User: The target is a TIR domain-containing protein from Malvaceae, possibly a single domain of it, and the binder is a 67-residue minibinder.

Target sequence: MLSLPSTSSSISRKKYDVFLSFRGEDTRKNFTDHLYDALRRSGITAFRDGSKLESGEDIASELFRAIQQSWCSVIVFSGTYAFSSWCLEELAEIVKQKNEKGHKVFPIFYDVDPCDLRKQEEKVEEAFAKHEERYKEDKERILRWRNALTQVANIKGWHLNNRHESEFIGDIVRKISAKLCDISNCS

Starting design: GLSMREFADAQMEFQAAVKAEGLSDAEINSRFEDAARRAGSLAPAFRRYFRKWLKKYRKEKAKKEQQ

The predicted pose of the binder on its target:
Amino acid sequence: MLSLPSTSSSISRKKYDVFLSFRGEDTRKNFTDHLYDALRRSGITAFRDGSKLESGEDIASELFRAIQQSWCSVIVFSGTYAFSSWCLEELAEIVKQKNEKGHKVFPIFYDVDPCDLRKQEEKVEEAFAKHEERYKEDKERILRWRNALTQVANIKGWHLNNRHESEFIGDIVRKISAKLCDISNCS
Amino acid sequence: GLSMREFADAQMEFQAAVKAEGLSDAEINSRFEDAARRAGSLAPAFRRYFRKWLKKYRKEKAKKEQQ
């Protein structure tokens, strides 16, 4: 009981404390694994990736459900995040949950300038040029993605810059732990 | 095999390609089976989802072409 007091006392039953949003193909995938492990060692229940699906479920529905069943989302913005159609679709759902349900959002700017995300410039502009061609039949989706990206890039987050990754992760986990205690006490 | 997110990404890009390129049934089936092969442990879920999506897409496309 006392090792996990915040989760045992909650009336609202969230399956996860944290939903991790990240691009799985990122060249620096060790960071997300280390962050996940650090969250887990701190007693924080995190969704990173499903290894199994419930019978009859599709992948998109499972990921959306995981977001909806999480207290907060931590988003690892790598330099290639915006190139993934699914990452942007995930992001749009996270922003929807933030705006409609008070879902908390913690952006991590791992190796991308948040100004580029906010303004969709440089590599992010390249990503959107590809998306606009690929989804030329669905301009509403593109607008939704741009708006979501701008909103999240305006949230105060963590900037890796030249920090050591272990120190950076420790800082993130400590602050997320404190915020989760606040959420649990309110519920 | 691919992660859940890599798969979701491939699913979206496949659907967009089908809508945009006017692919033949053979081309759709070929791309579908290639994506399912890369699914690893998620292949059964991928096949179920895409079969449902393709049926819906083909119905909607046939309906519009009757106009």
């Amino acid at each position: 009981m006392l090792s996990l007091p915040s989760t045992s006392s909650s009336i609202s039953r969230k399956k996860y404390d944290v939903f991790l949003s990240f691009r799985g193909e990122d060249t620096r995938k060790n960071f997300t694994d280390h962050l996940y492990d650090a969250l887990r060692r701190s007693g924080i229940t995190a969704f990173r990736d499903g290894s199994k699906l419930e019978s009859g479920e599709d992948i998109a529905s499972e990921l959306f459900r995981a977001i909806q069943q999480s207290w907060c989302s931590v988003i690892v913005f790598s330099g290639t995040y915006a190139f993934s159609s699914w990452c942007l679709e995930e992001l749009a759902e996270i922003v929807k949950q933030k705006n409609e349900k008070g879902h908390k959002v913690f952006p991590i700017f791992y190796d991308v300038d948040p100004c580029d995300l906010r303004k969709q410039e440089e590599k992010v502009e390249e990503a959107f040029a590809k998306h606009e061609e690929r989804y030329k039949e669905d301009k509403e989706r593109i607008l939704r993605w741009r708006n979501a990206l701008t909103q999240v890039a305006n949230i105060k987050g963590w900037h890796l810059n030249n920090r050591h990754e272990s120190e950076f992760i420790g800082d993130i986990v400590r602050k997320i732990s404190a915020k989760l205690c606040d959420i649990s006490n309110c519920s | 095999g691919l992660s859940m997110r890599e798969f979701a990404d491939a699913q979206m890009e496949f659907q967009a390609a089908v809508k945009a390129e006017g692919l033949s049934d053979a081309e759709i089936n070929s791309r579908f089976e290639d994506a399912a092969r890369r699914a690893g442990s998620l292949a059964p879920a991928f096949r179920r989802y895409f079969r449902k999506w393709l049926k819906k897409y083909r119905k909607e496309k046939a309906k519009k072409e009757q106009q």

How does the binder sit?

Model: Mainly on its first helix. Binder Met4 lies against target Leu53, Ile59 and Leu63, and binder Arg5 reaches target Phe19, Phe22 and Trp86 while forming a salt bridge with Glu90. Further along, binder Ala8, Asp9 and Met12 gather around target Trp86, and binder Glu13 pairs with target Arg134. The third helix touches target Leu53 and Asp58. All structures and effects here come from comparing predicted interfaces, not from measurement.

User: Should M12W go into the affinity-maturation round?

Model: No; it is predicted to undermine binding severely. Binder Met12 nestles among target Ser85, Trp86, Glu89, Arg141 and Trp145. With tryptophan, the binder has no reliable placement, suggesting that the rigid double ring does not fit.

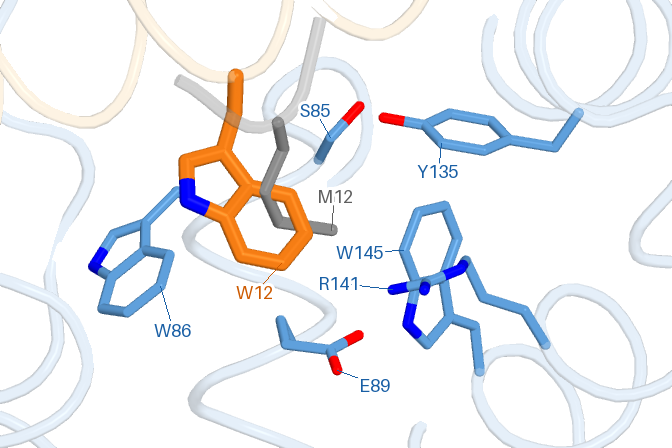
M12W, with the old side chain in gray, the new one in orange, and target residues including Trp86, Glu89 and Trp145 in blue. Each close-up shows one of several predicted models, with close polar atoms joined by dashes; only those that persist from model to model count as bonds in the text.

User: Does A16G impair binding?

Model: No; predicted binding is left intact. Ala16, on the binder's first helix, rests on target Arg134 and Tyr135, which glycine only grazes. A new backbone hydrogen bond from binder Met12 to target Tyr135 may compensate. The starting design remains the current lead.

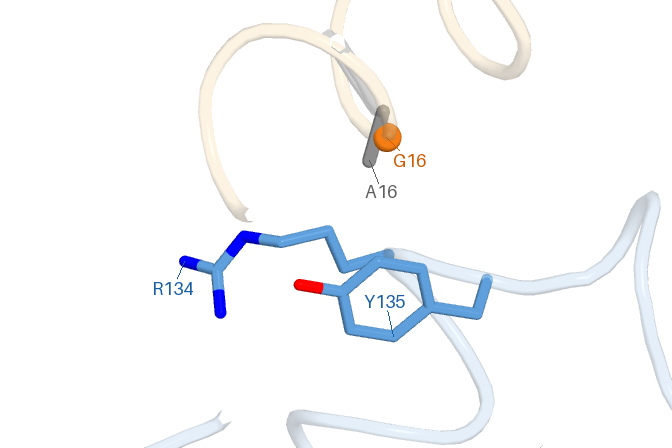
A16G beside target Arg134 and Tyr135.

User: Were the binder to carry A45T, how would it fare?

Model: Likely on par with the current lead, so the edit is not kept. Ala45, on the binder's third helix, touches target Leu53, while threonine hardly does. Binder Tyr49 gains a hydrogen bond to the target's Glu57 backbone as binder Met4 loses one to target Asp49, perhaps an even trade.

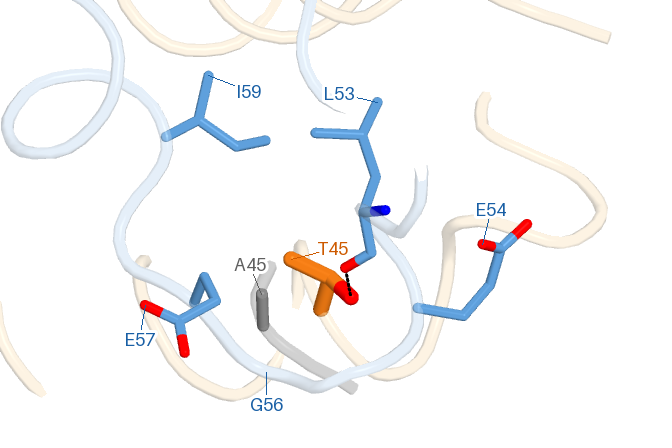
A45T with target Leu53, Glu57 and Ile59.

User: Rate M12K + L42V: helps, hurts, or neutral?

Model: Hurts badly, in the prediction. Binder Met12 sits in its pocket and Leu42, on the third helix, meets target Leu53, but the variant cannot be placed with confidence. Burying lysine's charge near target Arg141 could be costly, though the edits' effects cannot be separated.

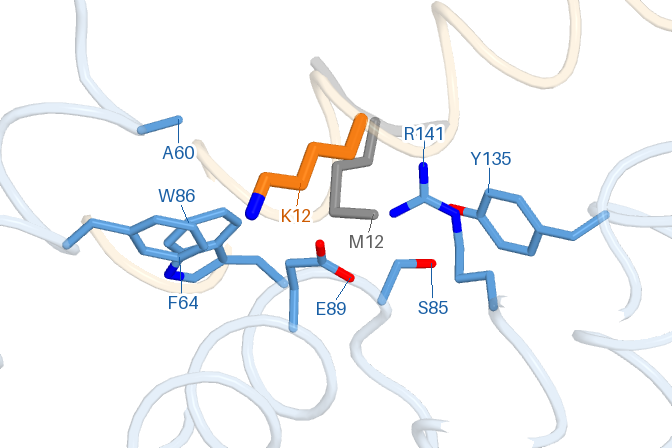
M12K laid onto the earlier design's pose, with target Trp86, Glu89 and Arg141.

User: Tighter or looser binding after A45Q?

Model: Neither, really, as modelled. Glutamine keeps alanine's contact with target Leu53, although binder Met4 loses its backbone hydrogen bond to target Asp49. The position seems to accept larger polar side chains without profiting, and alanine stays.

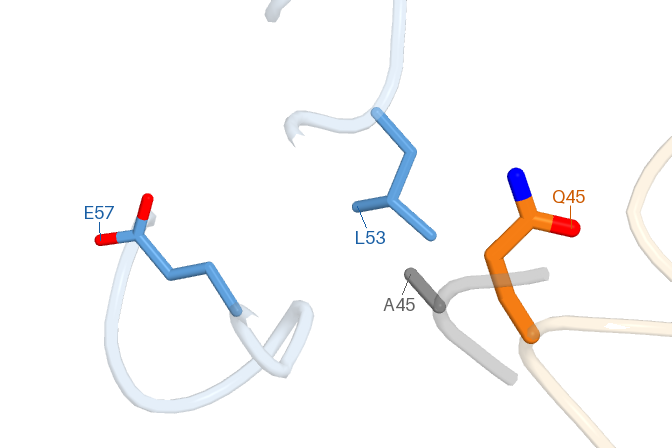
A45Q near target Leu53 and Glu57.

User: What's A20T + Y49E likely to do to binding?

Model: Likely enhance it, and this design becomes the current lead. On the binder's first helix, Ala20 skims target Lys136, and threonine only brushes that residue and Arg134. On the third helix, Tyr49 leans on target Asp58; glutamate keeps that contact, adds target Ile59 and hydrogen-bonds to its backbone. Binder Met4 also gains a backbone bond with target Gly50. These gains may outweigh having like charges close together, but neither edit can take sole credit.

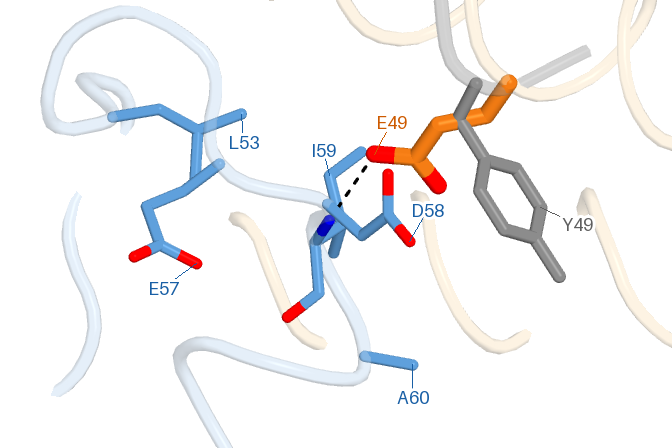
Y49E with target Glu57, Asp58 and Ile59.

User: Is D9Y worth including in affinity maturation?

Model: Optional; predicted binding seems unaffected. Binder Asp9 hydrogen-bonds to target Ser84 and the backbone of Ser85 and Trp86. Tyrosine gives up those bonds but still lies against Ser84 and Trp86, where its ring may make up the difference. The current lead keeps aspartate.

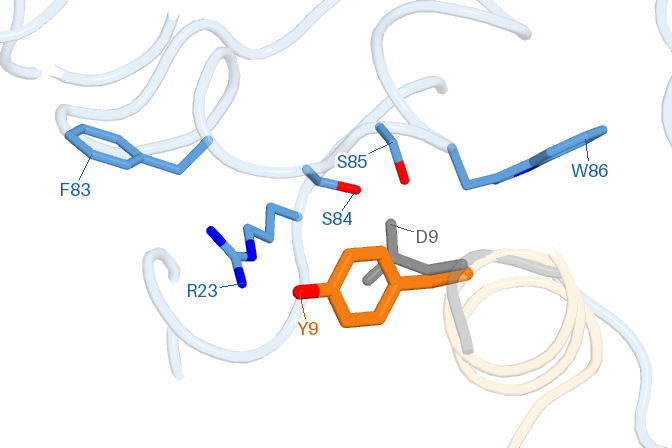
D9Y beside target Ser84, Ser85 and Trp86.

User: Does E49R impair binding to the target?

Model: Yes, binding is predicted to suffer. Arginine forms a salt bridge with target Asp58 but loses glutamate's packing and backbone hydrogen bond at target Ile59. Its side chain cannot accept a bond from a backbone NH, which may matter more here than matching charges. Binder Glu49 stays.

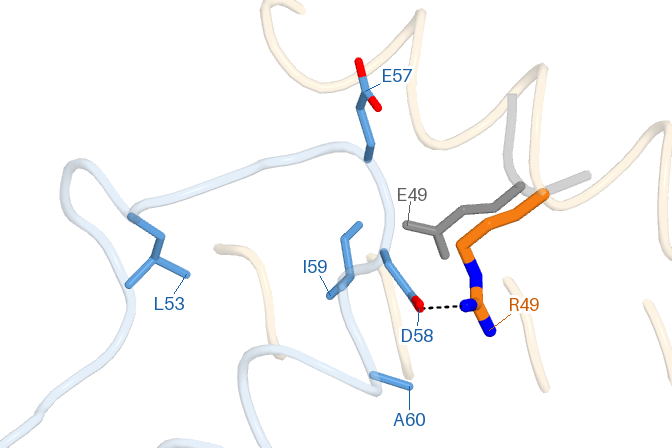
E49R with target Asp58 and Ile59.

User: How would a design with M12T + A16Y fare against the current lead?

Model: Likely far worse. Binder Met12 reaches target Trp86 and Trp145, and binder Ala16 sits against target Arg134 and Tyr135; after the edits, no dependable pose emerges. Threonine may underfill the pocket, tyrosine may crowd its neighbours, or both.

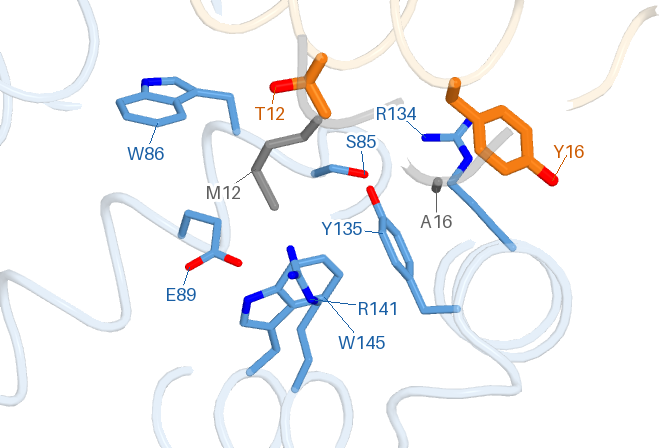
M12T + A16Y with target Trp86, Arg134, Tyr135 and Trp145.

User: Does M12F help, hurt, or make no difference?

Model: It hurts predicted binding. Phenylalanine retains methionine's contacts with target Ser85, Trp86, Glu89 and Arg141 but misses Trp145. Elsewhere, binder Lys52 loses a salt bridge with target Asp58. A flat ring probably cannot follow the pocket as a flexible chain does.

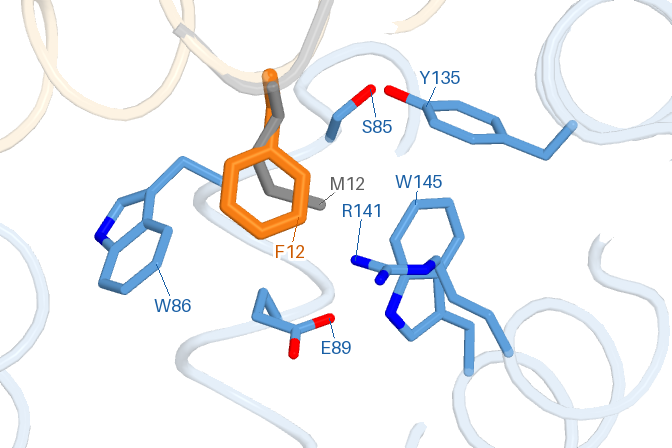
M12F among target Trp86, Glu89, Arg141 and Trp145.

User: Is binding tighter or looser with A16M?

Model: Looser, by the prediction. Methionine touches target Arg134 and Tyr135 just as alanine does, but distant contacts go, including the backbone bond between binder Met4 and target Gly50. The added bulk may nudge the binder out of position.

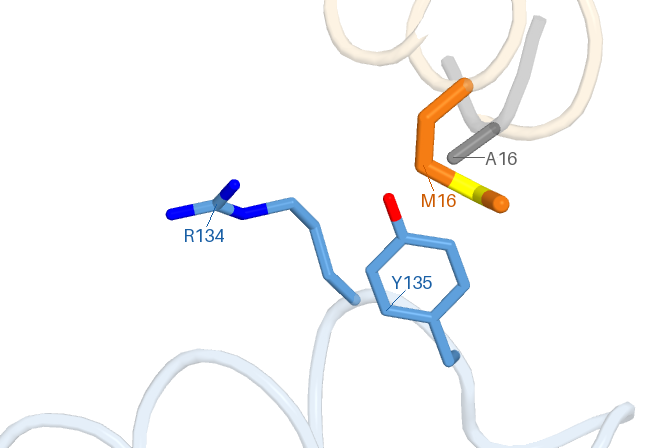
A16M against target Arg134 and Tyr135.

User: What is M12S likely to do?

Model: Likely diminish binding sharply. Methionine spans the pocket from target Ser85 to Trp145, whereas the serine design finds no convincing placement. A short polar side chain presumably leaves that space empty.

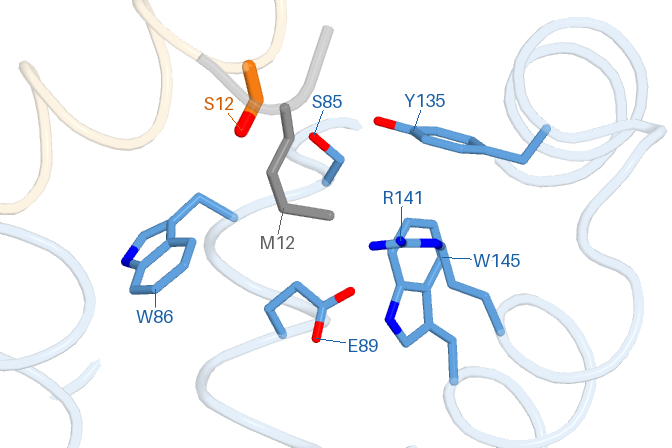
M12S with target Ser85, Trp86 and Trp145.

User: Should R5F go into the affinity-maturation round?

Model: Yes; it is predicted to boost binding. In the current lead, binder Arg5 makes salt bridges with target Asp49 and Glu90 and a hydrogen bond to the Leu20 backbone. Phenylalanine gives these up, keeps contact with target Phe22 and Trp86, and adds Phe19, Phe47 and Leu63. This largely aromatic pocket seems to suit a nonpolar ring better than a buried charge. R5F joins A20T + Y49E in the current lead.

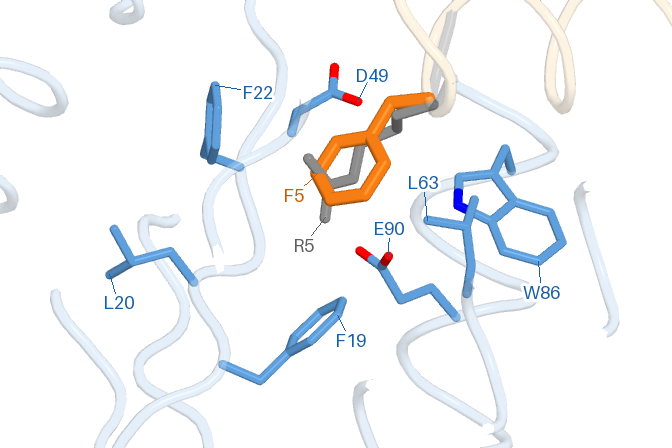
R5F among target Phe19, Phe22, Leu63 and Trp86.

User: Does A16W impair binding?

Model: Yes, severely, according to the prediction. Alanine fits against target Arg134 and Tyr135, but with tryptophan the binding pose becomes uncertain. Since glycine is tolerated and methionine is unfavorable, limited room is a plausible reason.

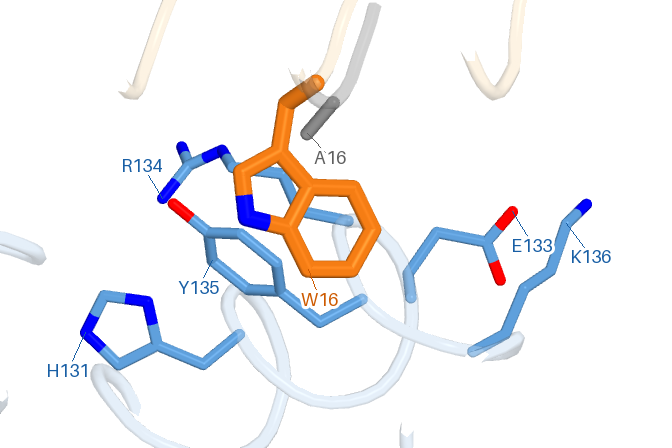
A16W laid onto the earlier design's pose, near target Arg134, Tyr135 and Lys136.

User: Were the binder to carry A8L, how would it compare?

Model: Likely worse than the current lead. Leucine keeps alanine's contact with target Trp86 and also reaches Ile59, but binder Ser3 and Met4 lose their hydrogen bonds to target Asp49. The larger side chain may lever the start of the helix away.

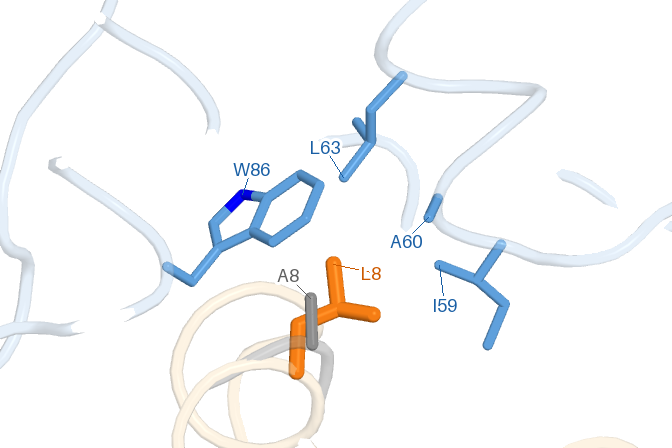
A8L with target Ile59, Leu63 and Trp86.

User: Rate K19N: helps, hurts, or neutral?

Model: Hurts greatly, as computed. Lys19, on the binder's first helix, makes only glancing contact with target Glu137, yet the asparagine design has no trustworthy pose. The contacts do not explain this, though asparagine is generally a poorer helix former.

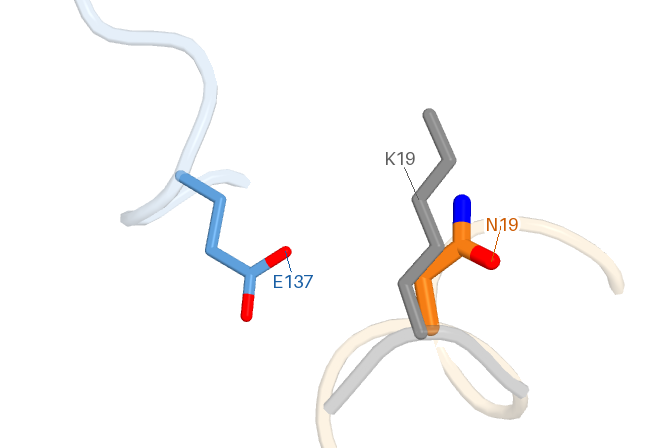
K19N near target Glu137.

User: Tighter or looser after F7W + L42K?

Model: Much looser, in the model. On the binder's first helix, tryptophan touches target Ile59 as Phe7 does. Binder Leu42 rests on target Ser51 and Ile59, while lysine finds no lasting partner. Binder Ser3 and Met4 also lose their hydrogen bonds to target Asp49. Either the added bulk or the lost hydrophobic contact could be responsible.

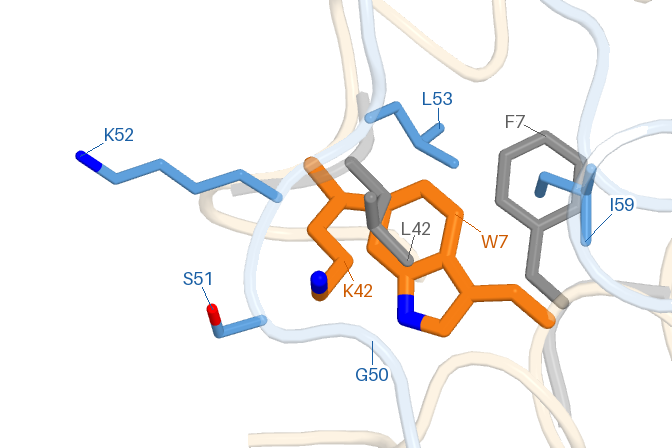
F7W + L42K with target Ser51, Leu53 and Ile59.

User: What's F7T likely to do to binding?

Model: Likely enhance it, so the edit enters the current lead. Threonine preserves phenylalanine's contact with target Ile59, binder Ala45 and Glu49 now settle against that residue too, and binder Met4 reaches target Lys52. A smaller side chain may let the first and third helices close around it.

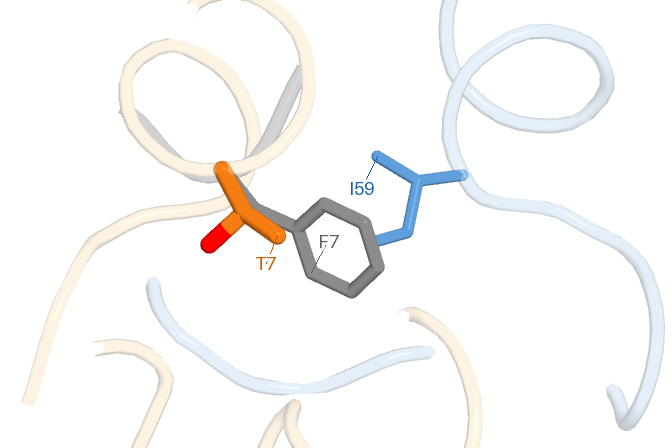
F7T beside target Ile59.

User: Which design comes out best overall?

Model: The one carrying R5F + F7T + A20T + Y49E. It is predicted to bind far better than the start, and its interface is modelled with confidence.

Final design: GLSMFETADAQMEFQAAVKTEGLSDAEINSRFEDAARRAGSLAPAFRREFRKWLKKYRKEKAKKEQQ

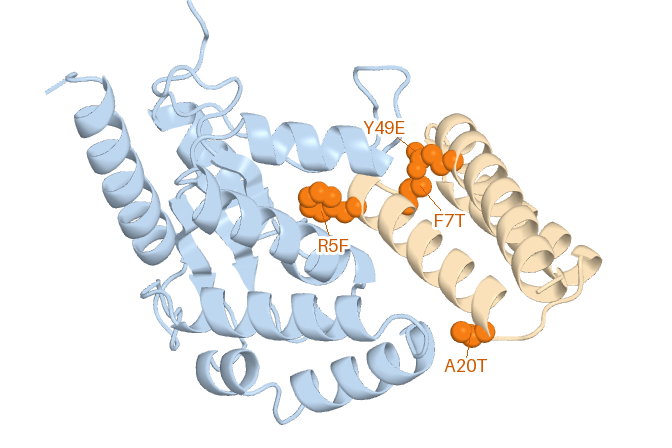
The final complex, with the target in pale blue, the binder in pale orange and the side chains that differ from the start as orange spheres.

User: What does this target want from a binder?

Model: The predictions favor a helix with well-fitted hydrophobic anchors: phenylalanine at binder position 5, among target Phe19, Phe22 and Trp86, and methionine at 12, between target Trp86 and Trp145. Binder Met4, never varied, packs and makes backbone bonds along the target loop from Asp49 to Leu53.

Around these anchors they favor small side chains, with threonine at binder position 7, alanine at 8, and alanine or glycine at 16. On the third helix, glutamate at 49 is preferred to arginine, apparently for its bond to the target's Ile59 backbone. Binder positions 9 and 45 tolerate the replacements tried.

They argue against replacing binder Met12, adding bulk at 8 or 16, or putting asparagine at 19. Binder Leu42 is prudent to keep, though it changes only alongside other edits. Avoid choosing a residue for a salt bridge alone: at both 5 and 49, the side chain without one is predicted to bind better.